The target was the Suppressor of fused-like domain-containing protein from Kineococcus.

Target sequence: MSSEAPPPTDAEVRMARFVGEQLVPDGRPEIEEHLNRDGTRSLDVLTARDAPAAGFTSVSTLTLHRAPNRVDGSDVRVELVTVLGGVEPRLATGLLVASAFAAVGEAWPLRPGTVFPGVVADLLGGRTEHLLLTAPGTFPRLARYRLEADEFQGGTEVRWLQAVPLHEGERRFLLDRGLDALETRLAEAEVEFHDVGRDPLPL

Starting nanobody binder, numbered sequentially along the chain: QVQLVESGGGLVQAGGSLRLSCAASGITVSKSSMAWYRQDPGKQRALVARIFSSGITAYDDSVKGRFTISRDNAKNTVHLQMNSLKPEDTAVYYCNAFKVIRLSEYWGQGTQVTVSS

All structures and effects described here were predicted by computation and evaluated at the binding interface; none was measured.

## Round 1

Two mutations in the binder's CDR3, F98→L and I101→V, together gave a large increase in predicted affinity. F98 had rested against target P52, A53 and F56, whereas L98 touched only F56. I101 had simply packed on target F193, but V101 also reached target E192 and made backbone hydrogen bonds to it and to target T138. Binder V100 gained a backbone hydrogen bond to T138 as well, while binder K99 lost its salt bridge to E192 and binder L103 lost contact with T138. The smaller side chains may have let the loop settle closer, although neither could be credited alone. This design became the baseline.

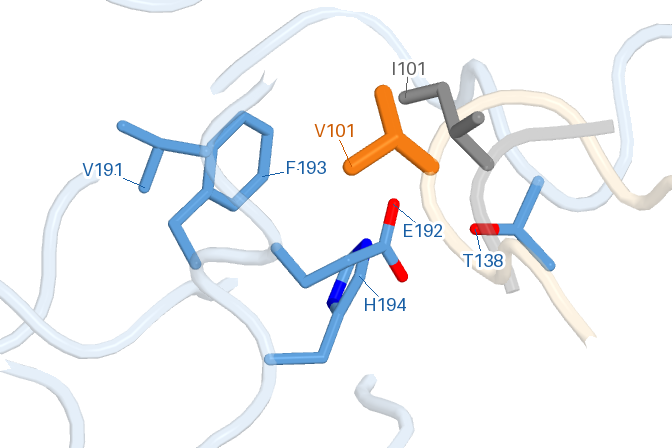
I101→V near target T138, E192 and F193, with the old side chain in gray, the new one in orange and target residues in blue. Throughout, dashed lines are the polar contacts of just the one model drawn; the text goes by what most predictions agree on, which may be fewer bonds.

## Round 2

With R50→K in CDR2 and K99→Y in CDR3, the nanobody was predicted to bind much worse. R50 had hydrogen-bonded to the backbone of target A54 and packed on target F56, and K99 had lain against target E192. The mutant could not be placed reliably, so its contacts were unknown. Lysine may lack the reach and flat guanidinium group needed at position 50, and tyrosine removed a positive charge beside an acidic residue. The baseline was retained.

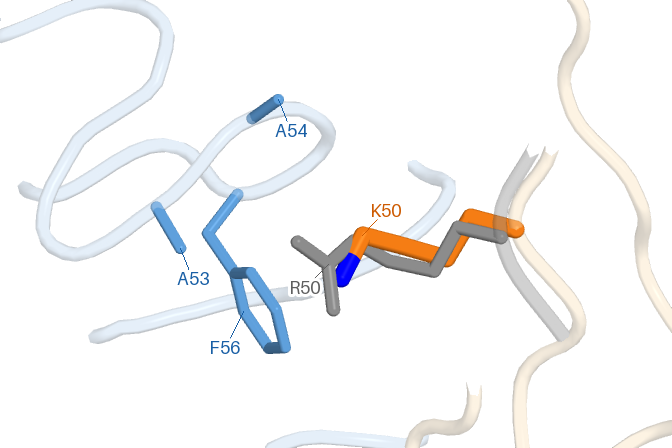
R50→K beside target A53, A54 and F56.

## Round 3

The combination of T28→N, R50→I, S54→I and L103→Y was predicted to be very harmful and was dropped. Binder T28, in CDR1, had only grazed target E190, and L103 had packed on target P52. No dependable binding geometry emerged, but the CDR2 mutations offered a plausible explanation. Isoleucine could reproduce neither the hydrogen bond from R50 to target A54 nor that from the S54 hydroxyl to target D195.

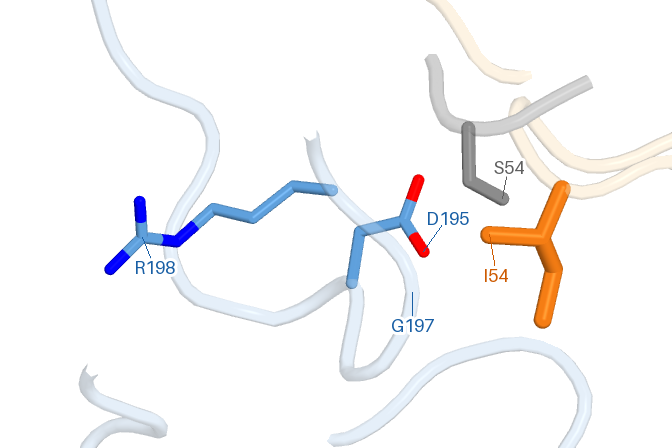
S54→I near target D195, G197 and R198.

## Round 4

Predicted affinity fell sharply with F52→H, L98→D, V101→A and L103→I, and the baseline stood. Binder F52 had covered target G55, F56, G85 and G86, while L98 met target F56, V101 met target E192 and F193, and L103 met target P52. The new complex was too uncertain to interpret. A smaller, more polar ring at 52, a charge beside F56 and a shorter side chain at 101 could each have weakened nonpolar packing.

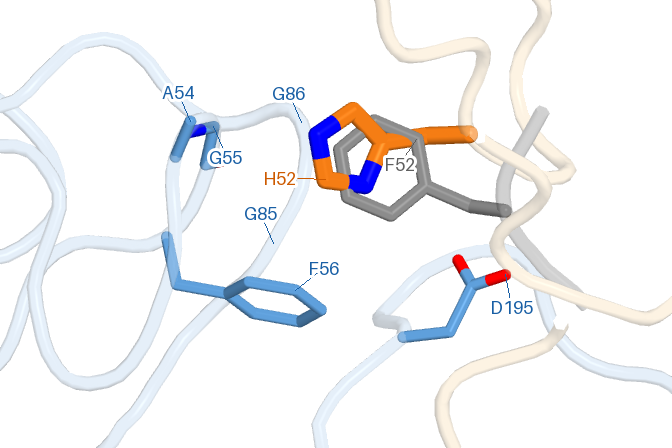
F52→H near target G55, F56, G85 and G86.

## Round 5

The single CDR3 mutation V100→K was predicted to be strongly harmful. Valine had nestled among target F56, V83 and H194, with its backbone bonded to target T138 and E192. Lysine lost these contacts and lay against target E190 and V191 instead. Its binder neighbor V101 lost its backbone-to-backbone bond with T138 and its packing on E192 and F193, which a few new contacts elsewhere did not offset. The largely nonpolar pocket apparently could not accept a long, charged side chain, and V100 was kept.

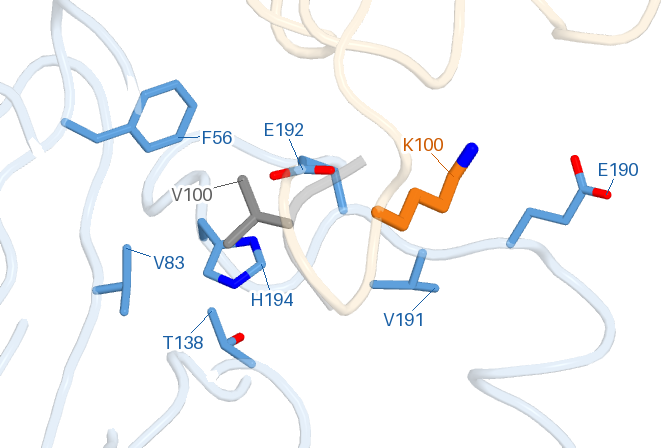
V100→K with target F56, V83, E190, V191 and H194.

## Round 6

A variant carrying S53→V, S54→N, V100→F and V101→I was predicted to bind far worse than the baseline, which remained in place. Both binder serines had hydrogen-bonded to target D195, and the two valines had held CDR3 against target T138, E192 and nearby residues. The variant's position on the target was unresolved. Losing the hydroxyls may have loosened CDR2, and the larger side chains may have crowded CDR3.

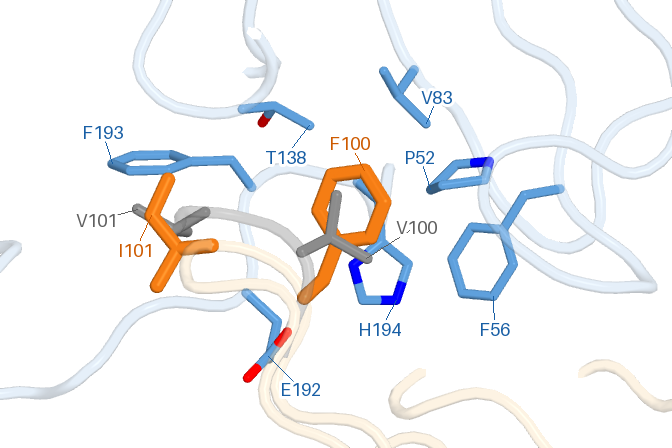
V100→F and V101→I near target F56, V83, E192, F193 and H194.

## Round 7

On its own, F52→N in CDR2 greatly decreased predicted affinity. Asparagine gave up all of the ring's packing on target G55, F56, G85 and G86 and merely brushed target D195. Glycines leave the backbone exposed as a flat surface, which an aromatic ring can cover and a short amide probably cannot. The mutation was not carried forward.

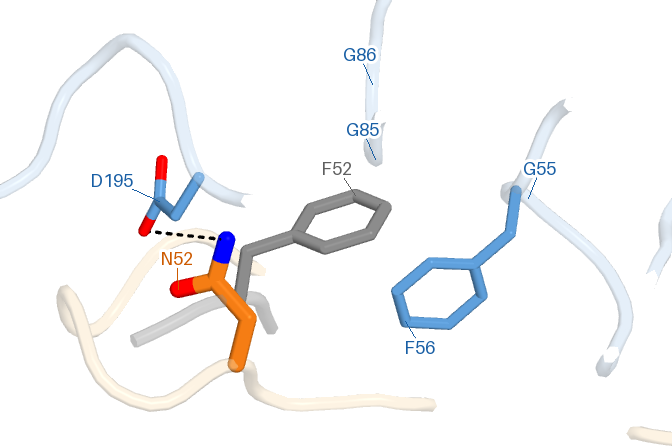
F52→N near target G55, F56, G85, G86 and D195.

## Round 8

Pairing S33→R in CDR1 with L103→M in CDR3 was predicted to be very harmful, leaving the baseline unchanged. S33 had touched target F56, and L103 had touched target P52. No reliable complex was obtained. Arginine was the more drastic substitution and may have crowded the binder residues around F56, but its effect was not separated from that of methionine.

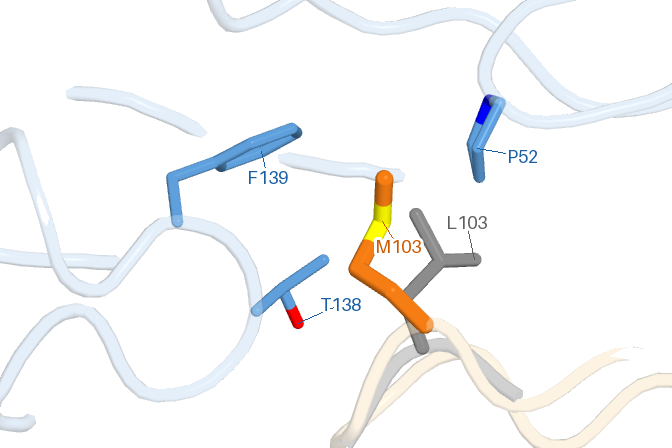
L103→M near target P52, T138 and F139.

## Round 9

Predicted affinity decreased with V100→A, so valine was retained. Alanine still touched target F56 and kept the backbone hydrogen bond to target E192, but lost the packing on target V83 and H194 and the bond to target T138. Binder L103 regained contact with T138. The penalty was smaller than for lysine, consistent with a pocket left partly empty while the loop stayed largely in place.

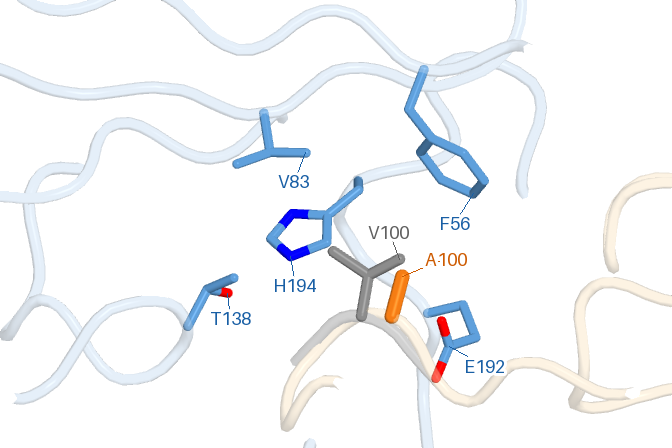
V100→A among target F56, V83, T138, E192 and H194.

## Round 10

The nanobody was predicted to bind better with F52→Y. Tyrosine preserved the packing on target F56, G85 and G86 and added hydrogen bonds to the backbone of target G55 and G86. Because this was the only mutation, the gain most likely came from the hydroxyl finding exposed backbone partners while the ring still covered the flat patch. The Y52 design became the baseline.

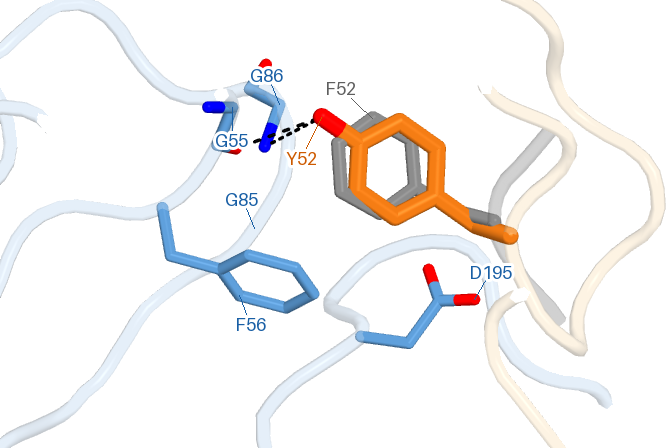
F52→Y against target G55, F56, G85 and G86.

## Round 11

Together, T28→R and R102→T were predicted to be harmful. Like threonine before it, binder R28 only skimmed target E190 and formed no salt bridge. Binder R102 had lightly touched target G137, whereas T102 had no persistent partner, and binder L103 picked up contact with target T138. These small peripheral differences did not explain the decrease. Neither mutation was kept.

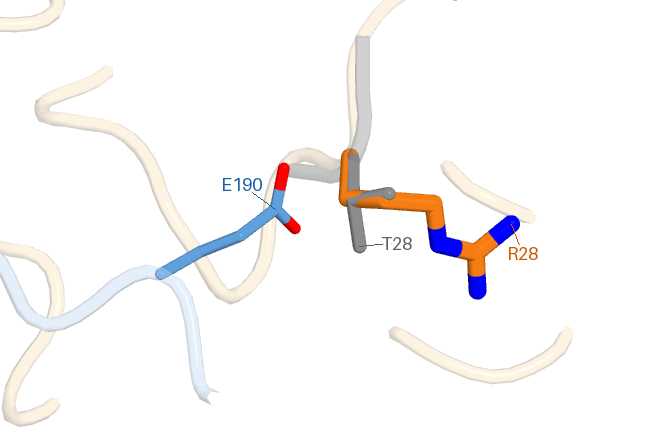
T28→R near target E190.

## Round 12

The set S33→V, Y52→F, V100→I and R102→T caused a steep drop in predicted affinity and was discarded. Binder V33 still met target F56, F52 lacked the tyrosine's hydrogen bonds, and T102 lost the faint contact with target G137. I100 kept the valine's contacts and also reached target P52. However, binder V101 lost its backbone-to-backbone bond with target T138 and its packing on target E192, and binder K31 lost its packing on target E190. A restored salt bridge from binder K99 to E192 and contact from L103 to T138 did not compensate. Given round 10, the missing hydroxyl probably contributed, and isoleucine may have nudged CDR3 out of position.

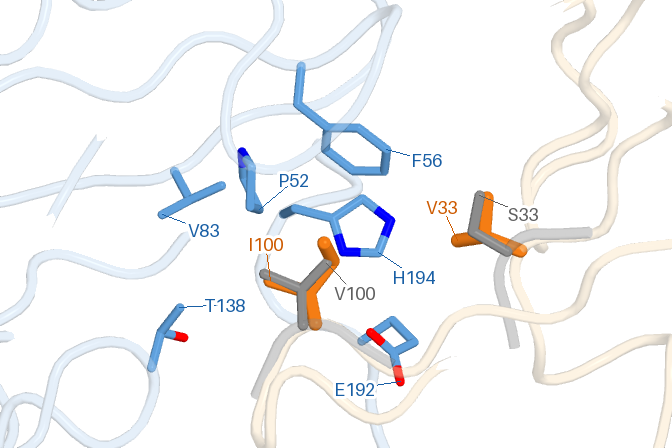
V100→I and S33→V near target P52, F56, V83 and H194.

## Round 13

With S33→R and R50→A, the design was predicted to bind much worse. Binder A50 made no lasting contact, while R33 kept the serine's contact with target F56 and took over the hydrogen bond from R50 to the backbone of target A54. Since the same target residues remained engaged, the contacts did not account for the loss. An arginine reaching from CDR1 may fit less well than one from CDR2. The baseline kept S33 and R50.

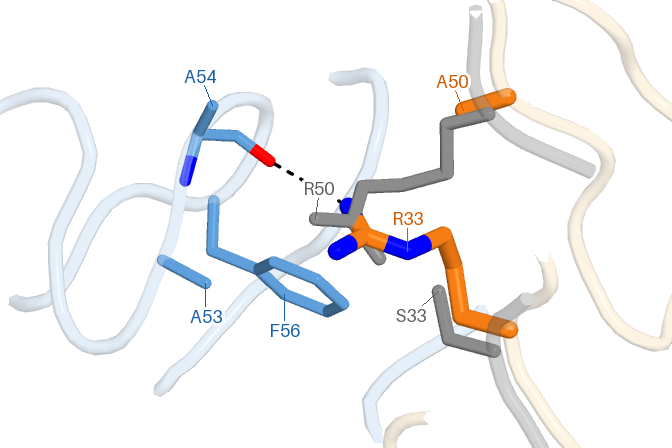
S33→R and R50→A beside target A53, A54 and F56.

## Round 14

Combining K31→N, Y52→F, S54→N and V100→F markedly decreased predicted affinity, and none was adopted. The mutant had no trustworthy orientation on the target. It lacked the charge that had paired binder K31 with target E190, along with the hydroxyls that had bonded to target G55, G86 and D195. As in round 6, phenylalanine may also have been too large for the pocket at target F56, V83 and H194.

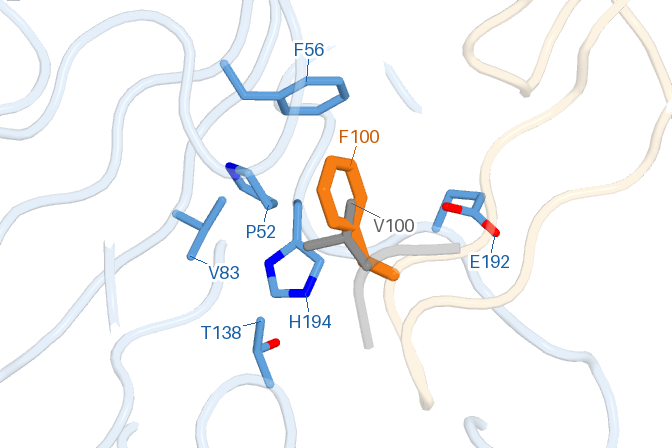
V100→F among target F56, V83 and H194.

## Round 15

Introducing I56→K and A58→L in CDR2, with V101→T and R102→K in CDR3, was predicted to be helpful. Binder I56 had hardly touched target G197, whereas K56 hydrogen-bonded to the backbone of target G86. T101 kept the valine's backbone bond with target T138 and its packing on target F193. Similar in shape but bearing a hydroxyl, it added hydrogen bonds to target E192 and to the backbone of target V191 and F193. Binder L58 gained a marginal contact with target G55, and K102 grazed target G137 as arginine had. The new polar contacts were the likeliest source of the gain, though no mutation was tested alone. All four entered the baseline.

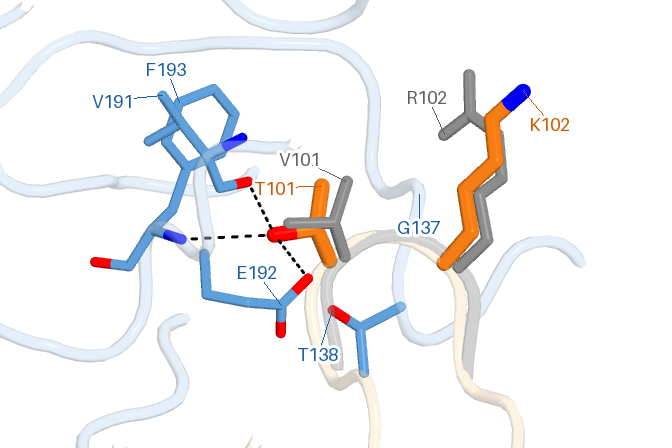
V101→T and R102→K near target G137, T138, V191, E192 and F193.

## Round 16

A large decrease in predicted affinity followed Y52→I, S53→K, V100→M and L103→K, and the baseline was kept. The complex could not be modelled with confidence. The binder had lost the ring covering target G55, F56, G85 and G86 and the S53 hydroxyl bonded to target D195. It also carried a longer side chain at the V100 pocket and a charge where leucine had met target P52. Any of these could have contributed.

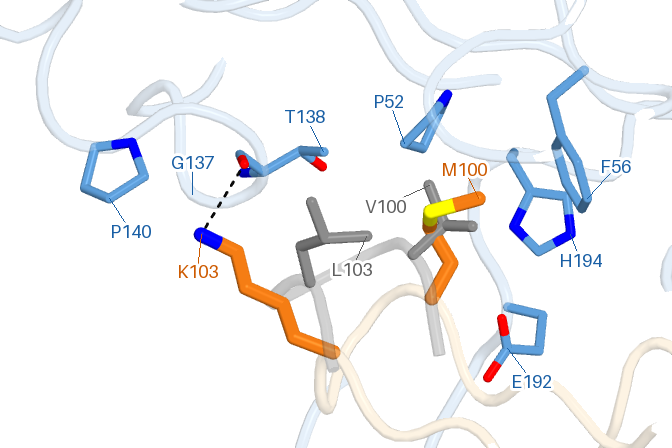
V100→M and L103→K near target P52, F56, T138 and H194.

## Final design and target preferences

The best design came from round 15 and differed from the start by F52→Y, I56→K, A58→L, F98→L, I101→T and R102→K. It had a confidently modelled interface and was predicted to bind far better than the starting nanobody.

Final sequence: QVQLVESGGGLVQAGGSLRLSCAASGITVSKSSMAWYRQDPGKQRALVARIYSSGKTLYDDSVKGRFTISRDNAKNTVHLQMNSLKPEDTAVYYCNALKVTKLSEYWGQGTQVTVSS

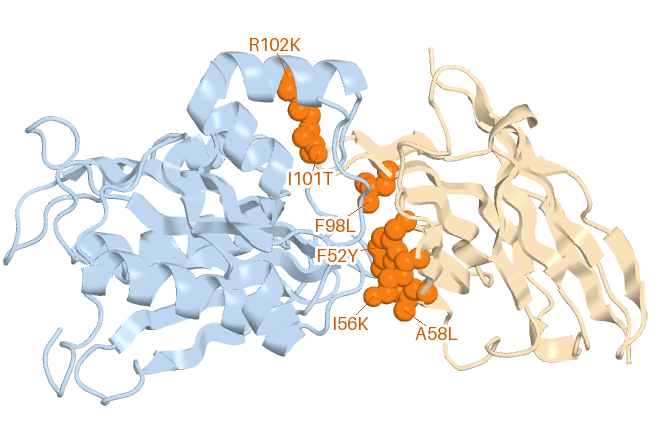
The final complex, with the target in pale blue, the binder in pale orange and side chains that differ from the start as orange spheres.

The predictions favored a binder that surrounded target F56 and hydrogen-bonded to the exposed backbone nearby. The clearest preferences were for an aromatic ring at binder position 52, best as tyrosine, over the target's glycine patch, and for valine at binder position 100, in the pocket formed by target F56, V83 and H194. A small polar residue at 52 was disfavored, as was a smaller or a charged one at 100. Larger nonpolar residues at 100 appeared only in combinations, all predicted to bind worse.

On evidence from combined mutations, the predictions also favored leucine at binder position 98 against target F56, a compact side chain at 101, preferably threonine, beside target T138 and V191 to F193, and lysine at 56 to reach target G86. They supported keeping binder R50 for target A54, S53 and S54 for target D195, K31 for target E190 and L103 for target P52. Variants that enlarged binder S33, replaced R50 or removed the serine hydroxyls facing D195 all had much lower predicted affinity.